An aspartate on a helix of the target, a bacterial cyclin N-terminal domain-containing protein, sits beside a run of mostly nonpolar side chains. A 69-residue minibinder lies across both.

The target sequence is MNIEPSDISDTEFIRQLEQLQLAPKHFNHLGHLRLTWLYLQHFPADIASAKVCQTISNYARYLNAPQKFHLTVTCTLVQIIAQRMQRSHHDNWRAFYCDNKDLLENTIELVQQCFSIDIFELEIARTQLIEADLYTFQ

The starting binder is QESEFEELIEEFISELENSGQPPELISLLAQIFRRLIRRAKRASEESKEKEIKVFRAFISFLAAILRNQ

The predicted pose of the binder on its target:
């Protein structure tokens, strides 16, 4: 198993992150994916996008690292995860992650293939949502 | 119709700016707002109720953000 999940329960993870109490070592790419999957359990993709962006941006600002937030990448990952959830069901985060390890291992490629331009070189994509033009999300 | 919704969107944008929300989040929320309105207007009779529920959930989310100010 290549997942190194936090010992923190899903409920406590969300609470600590939203309350700006989560230890910074848990604020990494794996934690970002976990947050996204957890919000998608309760919210449609557009609302989950807004919630993920709010939570991550607030936490990044709290750590004095607002530049680590990337709006277009964050929203695109929400849509990718939402689409995968439509195609198969998982009872918990670990089950989802084990079937979707490429989300951590191949993130750049998965996101970039949704766009005809290089959104990782486009600075404005960090602060304005660039809609995917090579892929349609529901 | 579209101008009526755009006026509502601009009111919410103004409230979000006054509450100190980050510009990038405000921009995203405005884009989602417009997208959900488009989807509700274009929805088939079968899907219209579902799209309206998503729109109402989004409005509730916006209200929660503003209430926490």

The binder's second helix brings arginines to the target's Asp46 and a leucine to the target's Cys53, Leu71, Cys75 and Leu129. Its third helix runs along the target from Pro44 to Lys51. Every structure and binding effect here is a model's prediction, and nothing has been measured. Each design mutates the running best, initially the starting binder.

## Design 1: Pro22→Ala

The binder's Pro22, in a loop, rests against the target's Arg61. Is Pro22→Ala predicted to be deleterious to binding? No, it is about neutral. Alanine only grazes Arg61, so this contact probably contributes little. We keep the proline.

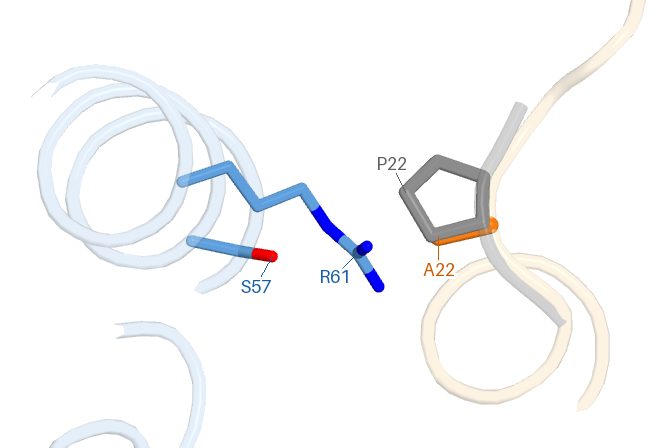
Pro22→Ala near the target's Ser57 and Arg61, with the old side chain in gray, the new one in orange and target residues in blue. Throughout, dashed lines are the polar contacts of just the one model drawn; the text goes by what most predictions agree on, which may be fewer bonds.

## Design 2: Phe61→Leu

On the third helix, the binder's Phe61 lies against the target's Ala50 and Lys51. Does Phe61→Leu enhance predicted binding? No, it reduces it sharply. Leucine merely brushes the target's Ile47, Ala50, Lys51 and Gln54, and the binder's Leu28 loses the target's Leu129. Being hydrophobic is apparently not enough without the broad ring, so Phe61 stays.

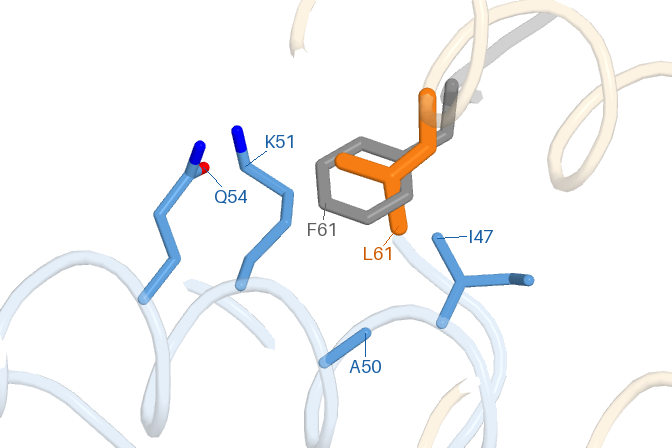
Phe61→Leu with the target's Ile47, Ala50, Lys51 and Gln54.

## Design 3: Leu25→Asp

The binder's Leu25, early in the second helix, touches the target's Gln54. Can Leu25→Asp be regarded as beneficial in the model? No, it is highly detrimental, and we discard it.

Aspartate forms a salt bridge with the target's Arg61, but the binder settles differently. Despite some new contacts, its Glu24 leaves the target's Thr127, and its Leu28 leaves the target's Cys75 and Leu129. One ion pair seems poor payment for disturbed nonpolar packing.

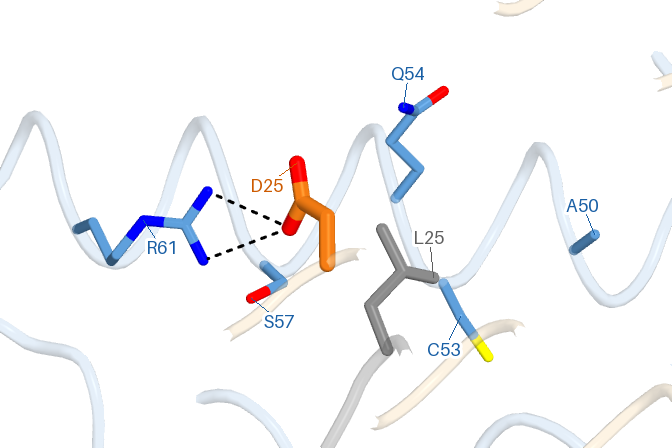
Leu25→Asp with the target's Cys53, Gln54, Ser57 and Arg61.

## Design 4: Leu36→Ala

Farther along that helix, the binder's Leu36 leans on the target's Asp46. With Leu36→Ala, is predicted binding tightened or loosened? Loosened, by the look of it. Alanine still reaches Asp46, but the binder moves, and its Glu24, Leu28 and Ile32 lose the target's Thr127, Cys53 and Asp46, respectively. Leucine's bulk may help seat the helix, and we retain it.

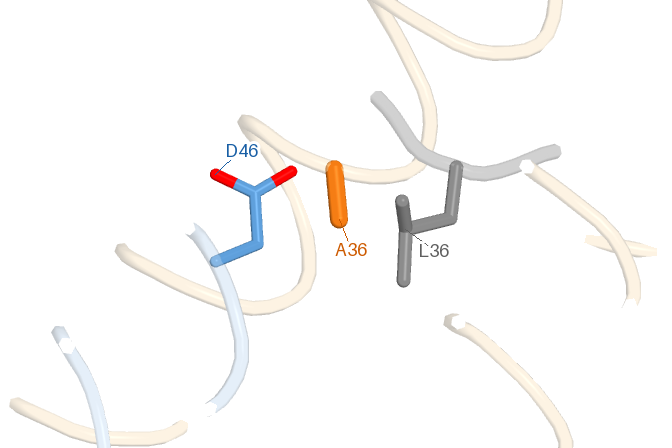
Leu36→Ala beside the target's Asp46.

## Design 5: Val54→Ile

The binder's Val54, on the third helix, meets the target's Pro44. Is Val54→Ile likely to be harmful to binding? No, it is predicted to be neutral. Isoleucine makes the same contact, and its extra carbon seems to add little. The running best is unchanged.

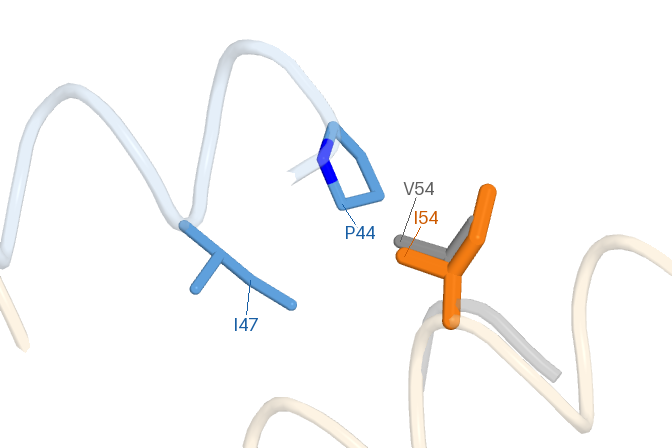
Val54→Ile near the target's Pro44 and Ile47.

## Design 6: Glu24→Val/Arg39→Glu

On the second helix, the binder's Glu24 touches the target's Thr127, while its Arg39 forms a salt bridge with the target's Asp46. How does Glu24→Val/Arg39→Glu alter the modelled interaction? It is greatly diminished, and neither mutation is kept.

Val24 finds the target's Phe69 and Leu71, but Glu39 has no lasting partner, and the binder's Leu36 loses Asp46. Putting a negative charge near an aspartate is a plausible cause, though we cannot separate the two mutations.

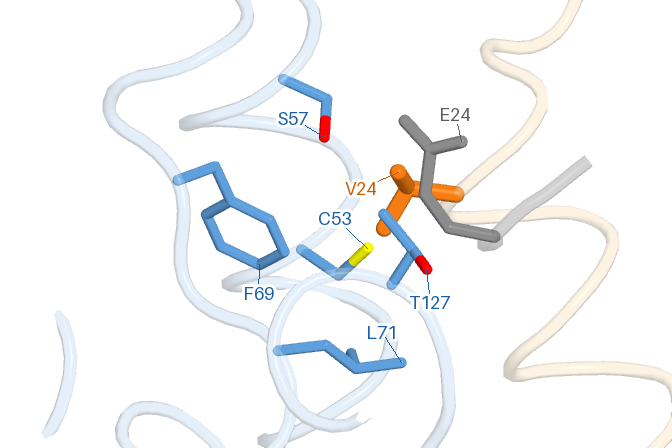
Glu24→Val with the target's Phe69, Leu71 and Thr127.

## Design 7: Gln31→Arg

Midway along the second helix, the binder's Gln31 lies against the target's Leu129 and hydrogen-bonds to its backbone. Is Gln31→Arg expected to be deleterious? No, it is roughly neutral, and Gln31 stays.

Arginine preserves both interactions and adds a salt bridge with the target's Glu131. Meanwhile, the binder's Leu28 and Leu36 lose the target's Leu129 and Asp46, so gains and losses may cancel.

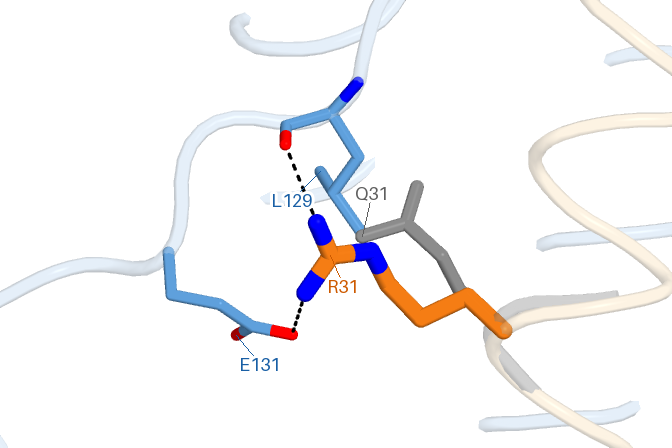
Gln31→Arg with the target's Leu129 and Glu131.

## Design 8: Pro22→Trp/Val54→Phe

The binder's Pro22 and Val54 touch the target's Arg61 and Pro44, respectively. Does Pro22→Trp/Val54→Phe enhance predicted binding? No, it reduces it severely, and we drop both. The model cannot place this binder reliably, leaving no contacts to interpret. Either large ring might crowd the interface or disturb the binder's fold.

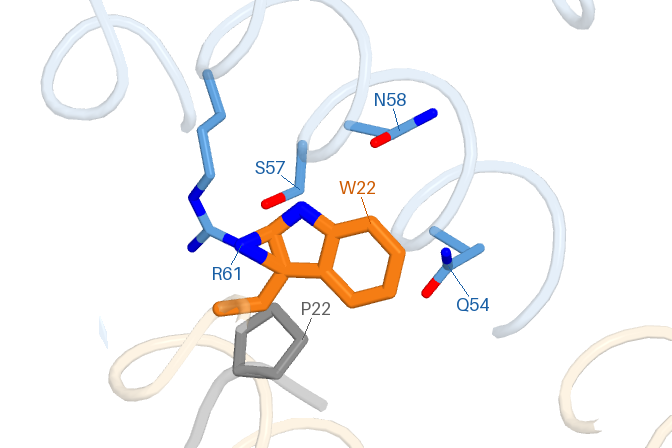
Pro22→Trp with the target's Gln54, Ser57, Asn58 and Arg61.

## Design 9: Gln31→Ser

The binder's Gln31 reaches both the side chain and the backbone of the target's Leu129. Can Gln31→Ser be regarded as beneficial? No, it is predicted to be detrimental, and we set it aside.

Serine makes no lasting contact with the target. The binder's Leu28 and Leu36 lose the same partners as in the neutral arginine design, so the difference probably lies in serine's short reach.

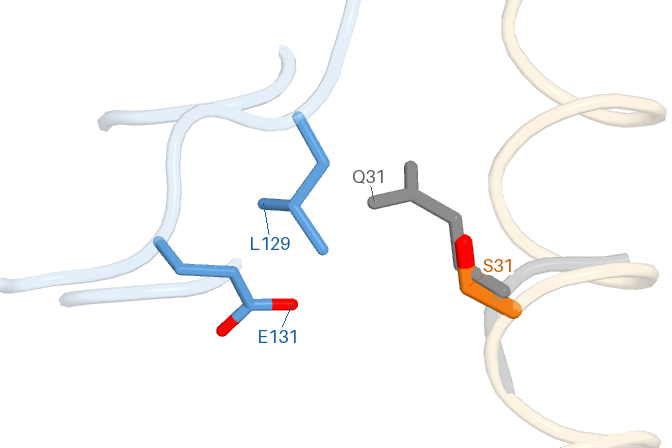
Gln31→Ser with the target's Leu129 and Glu131.

## Design 10: Phe61→His

The ring of the binder's Phe61 covers the target's Ala50 and Lys51. With Phe61→His, is modelled binding tightened or loosened? Much loosened, it appears. Histidine gives up those partners for the target's Phe43. Together with the leucine result, this suggests a need for a ring that is both large and nonpolar, and Phe61 remains.

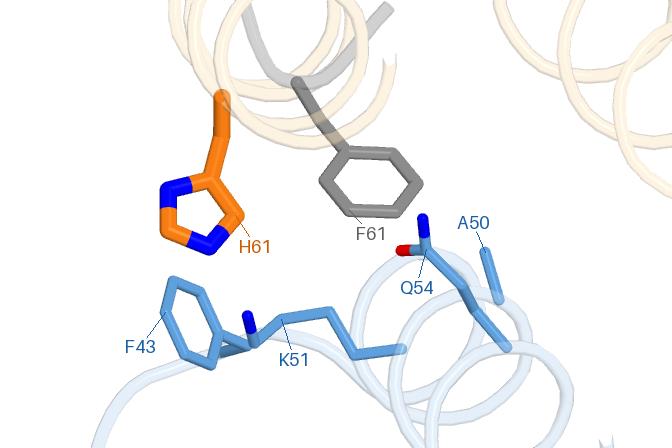
Phe61→His with the target's Phe43, Ala50, Lys51 and Gln54.

## Design 11: Leu28→Gln

The binder's Leu28, on the second helix, nestles among the target's Cys53, Leu71, Cys75 and Leu129. Is Leu28→Gln likely to harm binding? Yes, the predicted harm is large, so we keep leucine.

Glutamine hydrogen-bonds to the target's Ser49, backbone included, and still touches Cys53 and Leu71, but it loses Cys75 and Leu129. Burying an amide means stripping away its water, a cost these new bonds probably fail to repay.

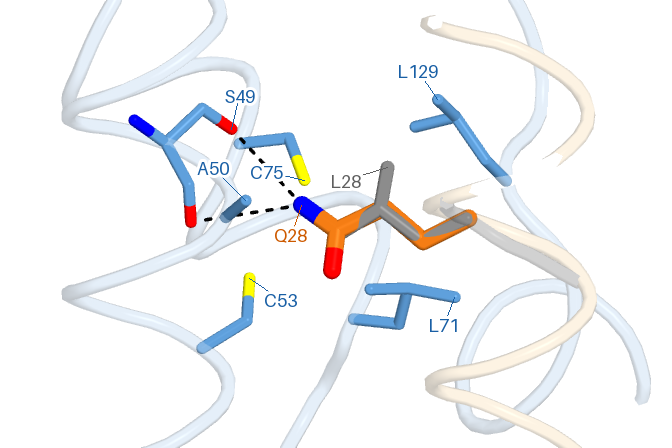
Leu28→Gln among the target's Ser49, Cys53, Leu71, Cys75 and Leu129.

## Design 12: Leu29→Ala/Arg35→Lys

On the second helix, the binder's Leu29 skims the target's Ala50, and its Arg35 bridges to the target's Asp46 and Glu131. What does Leu29→Ala/Arg35→Lys do to the predicted interaction? It diminishes it greatly, and neither mutation goes forward.

Ala29 falls out of contact, and Lys35 holds Asp46 but not Glu131. Packing also rearranges, with the binder's Val54 and Phe61 leaving the target's Pro44 and Ala50. Either lost bulk or the loss of arginine's broad charged head could be responsible.

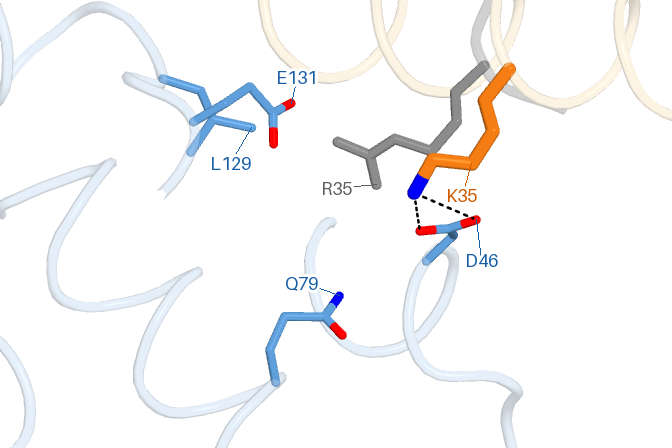
Arg35→Lys with the target's Asp46, Gln79, Leu129 and Glu131.

## Design 13: Ala57→Met

The binder's Ala57, on the third helix, hardly reaches the target's Ile47. Is Ala57→Met deleterious to predicted binding? No, it is advantageous, and this design becomes the running best.

Methionine extends to the target's Phe43 and Pro44. The binder's Leu25, Val54 and Phe61 also gain the target's Cys53, Ile47 and Gln54, respectively. A long, flexible, nonpolar side chain likely fills space that alanine leaves empty.

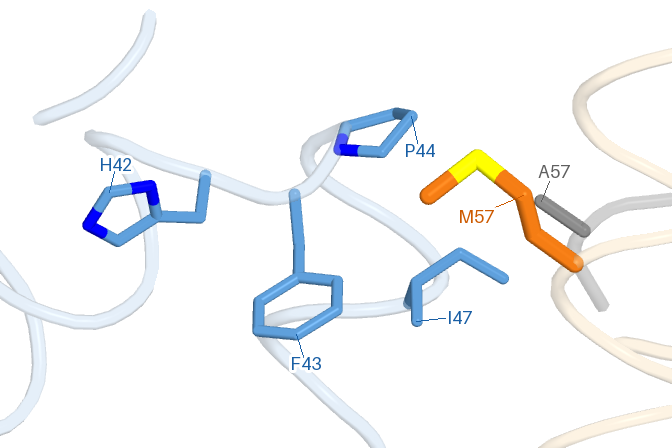
Ala57→Met with the target's His42, Phe43, Pro44 and Ile47.

## Design 14: Gln31→Phe

With Met57 now in the binder, its Gln31 still rests on the target's Leu129. Does Gln31→Phe enhance binding? No, predicted binding is essentially unaltered, and Gln31 stays.

The ring touches the target's Leu129 and Glu131, while the binder's Leu28 loses Leu129. Since glutamine, arginine and phenylalanine all serve and serine falls short, reach seems to matter more here than polarity.

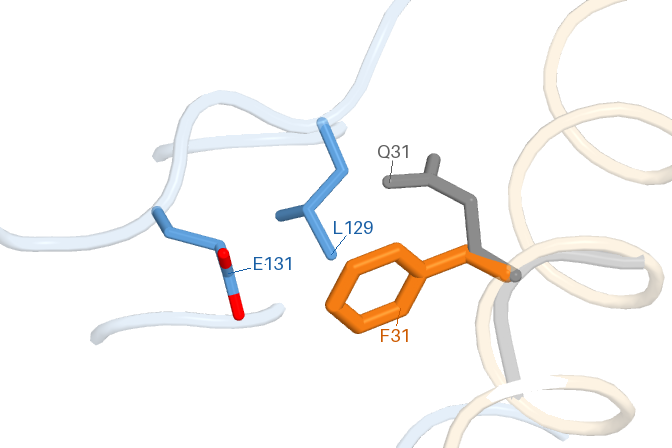
Gln31→Phe with the target's Leu129 and Glu131.

## Design 15: Phe58→Met

The binder's Phe58, on the third helix, sits against the target's Ile47. Can Phe58→Met be regarded as beneficial in the model? No, it is strongly detrimental, and we retain Phe58.

Methionine touches Ile47 and adds the target's Ala50, yet the binder's Leu25, Leu28 and Arg35 lose packing against the target's Cys53, Leu129 and Asp46. Those residues all belong to the second helix, so the rigid ring may help brace the helices together.

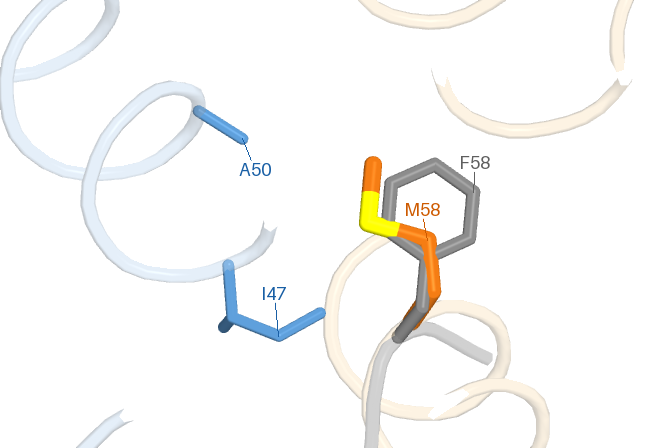
Phe58→Met with the target's Ile47 and Ala50.

## Design 16: Leu29→Phe/Val54→Ile

The binder's Leu29 only brushes the target's Ala50, and its Val54 now touches the target's Pro44 and Ile47. With Leu29→Phe/Val54→Ile, is predicted binding tightened or loosened? Tightened, by the look of it, and both mutations join Met57 in the running best.

Phe29 settles onto Ala50, while Ile54 keeps valine's partners. The binder's Leu25 gains the target's Ser57, although its Glu24 and Arg35 lose packing against the target's Phe69 and Asp46. It is tempting to credit the ring, since Val54→Ile alone was neutral. That comparison lacked Met57, however, so the credit stays with the pair.

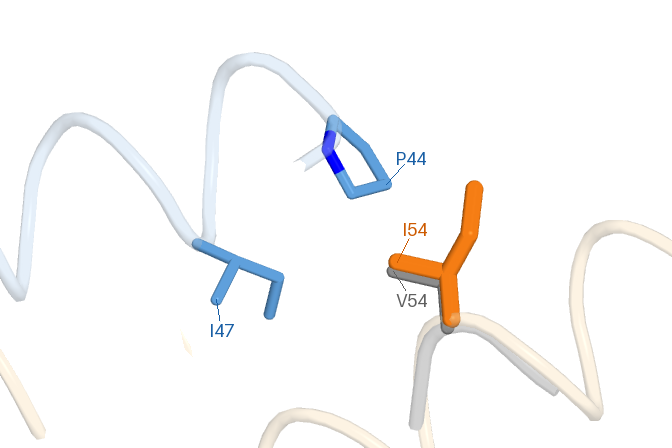
Val54→Ile with the target's Pro44 and Ile47.

## Design 17: Ser27→Asn

The binder's Ser27, on the second helix, has no lasting contact with the target. Is Ser27→Asn likely to be harmful? No, the prediction is neutral. Asparagine finds no partner either, although the binder's Arg35 again lies against the target's Asp46. A polar swap away from the interface probably matters little, and Ser27 stays.

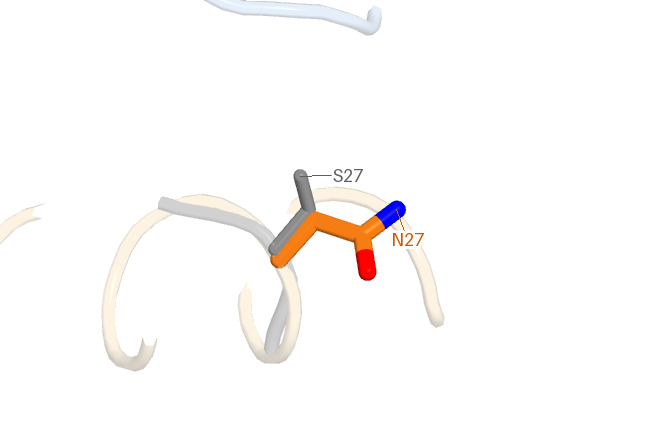
Ser27→Asn, with no target residue near enough to be drawn.

## Design 18: Ile65→Val

Near the end of the third helix, the binder's Ile65 touches the target's Gln54. How does Ile65→Val alter the computed interaction? It leaves it about the same, and we keep isoleucine. Valine scarcely reaches Gln54, while the binder's Arg35 regains packing against the target's Asp46. The contact at this edge appears to be a minor one.

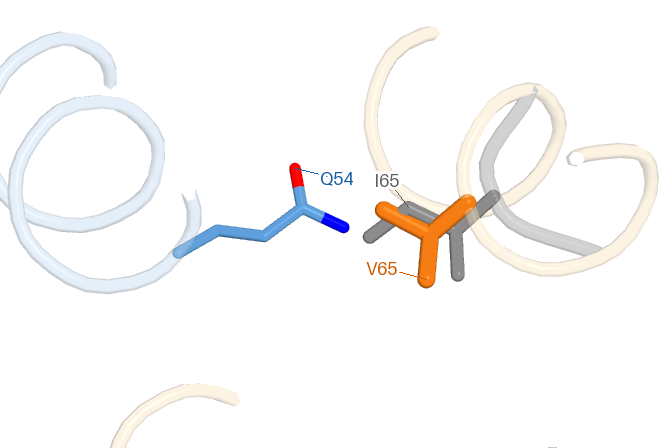
Ile65→Val beside the target's Gln54.

## What does this target want?

The best design overall is design 16, carrying Leu29→Phe/Val54→Ile/Ala57→Met. Its interface is modelled with confidence, and it is predicted to bind far better than the starting binder.

Its sequence is QESEFEELIEEFISELENSGQPPELISLFAQIFRRLIRRAKRASEESKEKEIKIFRMFISFLAAILRNQ

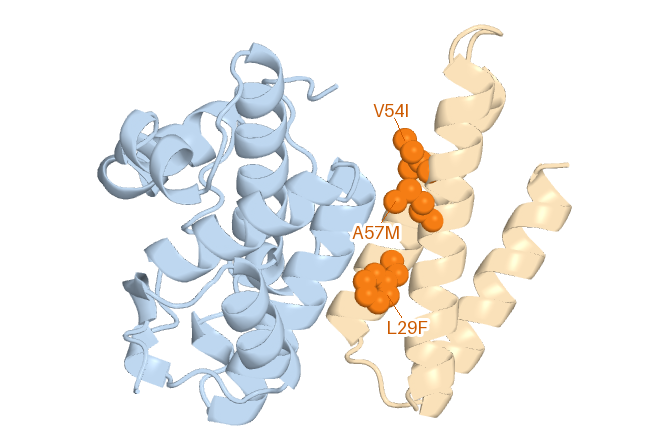
The final complex, with the target in pale blue, the binder in pale orange and side chains that differ from the start as orange spheres.

The predictions favor well-fitted nonpolar packing. On the binder's second helix, that means Leu28 among the target's Cys53, Leu71, Cys75 and Leu129, and Leu25 against the target's Cys53, Gln54 and Ser57. On the third, it means the rings of Phe58 and Phe61 over the target's Ile47, Ala50 and Lys51, with Met57 reaching the target's Phe43 and Pro44. The binder's Phe29 and Ile54 are favored as a pair.

Around the target's Asp46, the favored binder keeps the bulk of Leu36 and the positive charges of Arg35 and Arg39, although neither arginine was changed alone. Binder position 31 needs enough length to reach the target's Leu129, while positions 22, 27 and 65 tolerate the modest changes tried.

The predictions argue against shortening binder positions 31 and 36, replacing the phenylalanines at 58 and 61, or adding large rings at 22 and 54 together. They also disfavor trading the leucines at 25 and 28 for polar side chains, even when the trade brings a new salt bridge or hydrogen bond.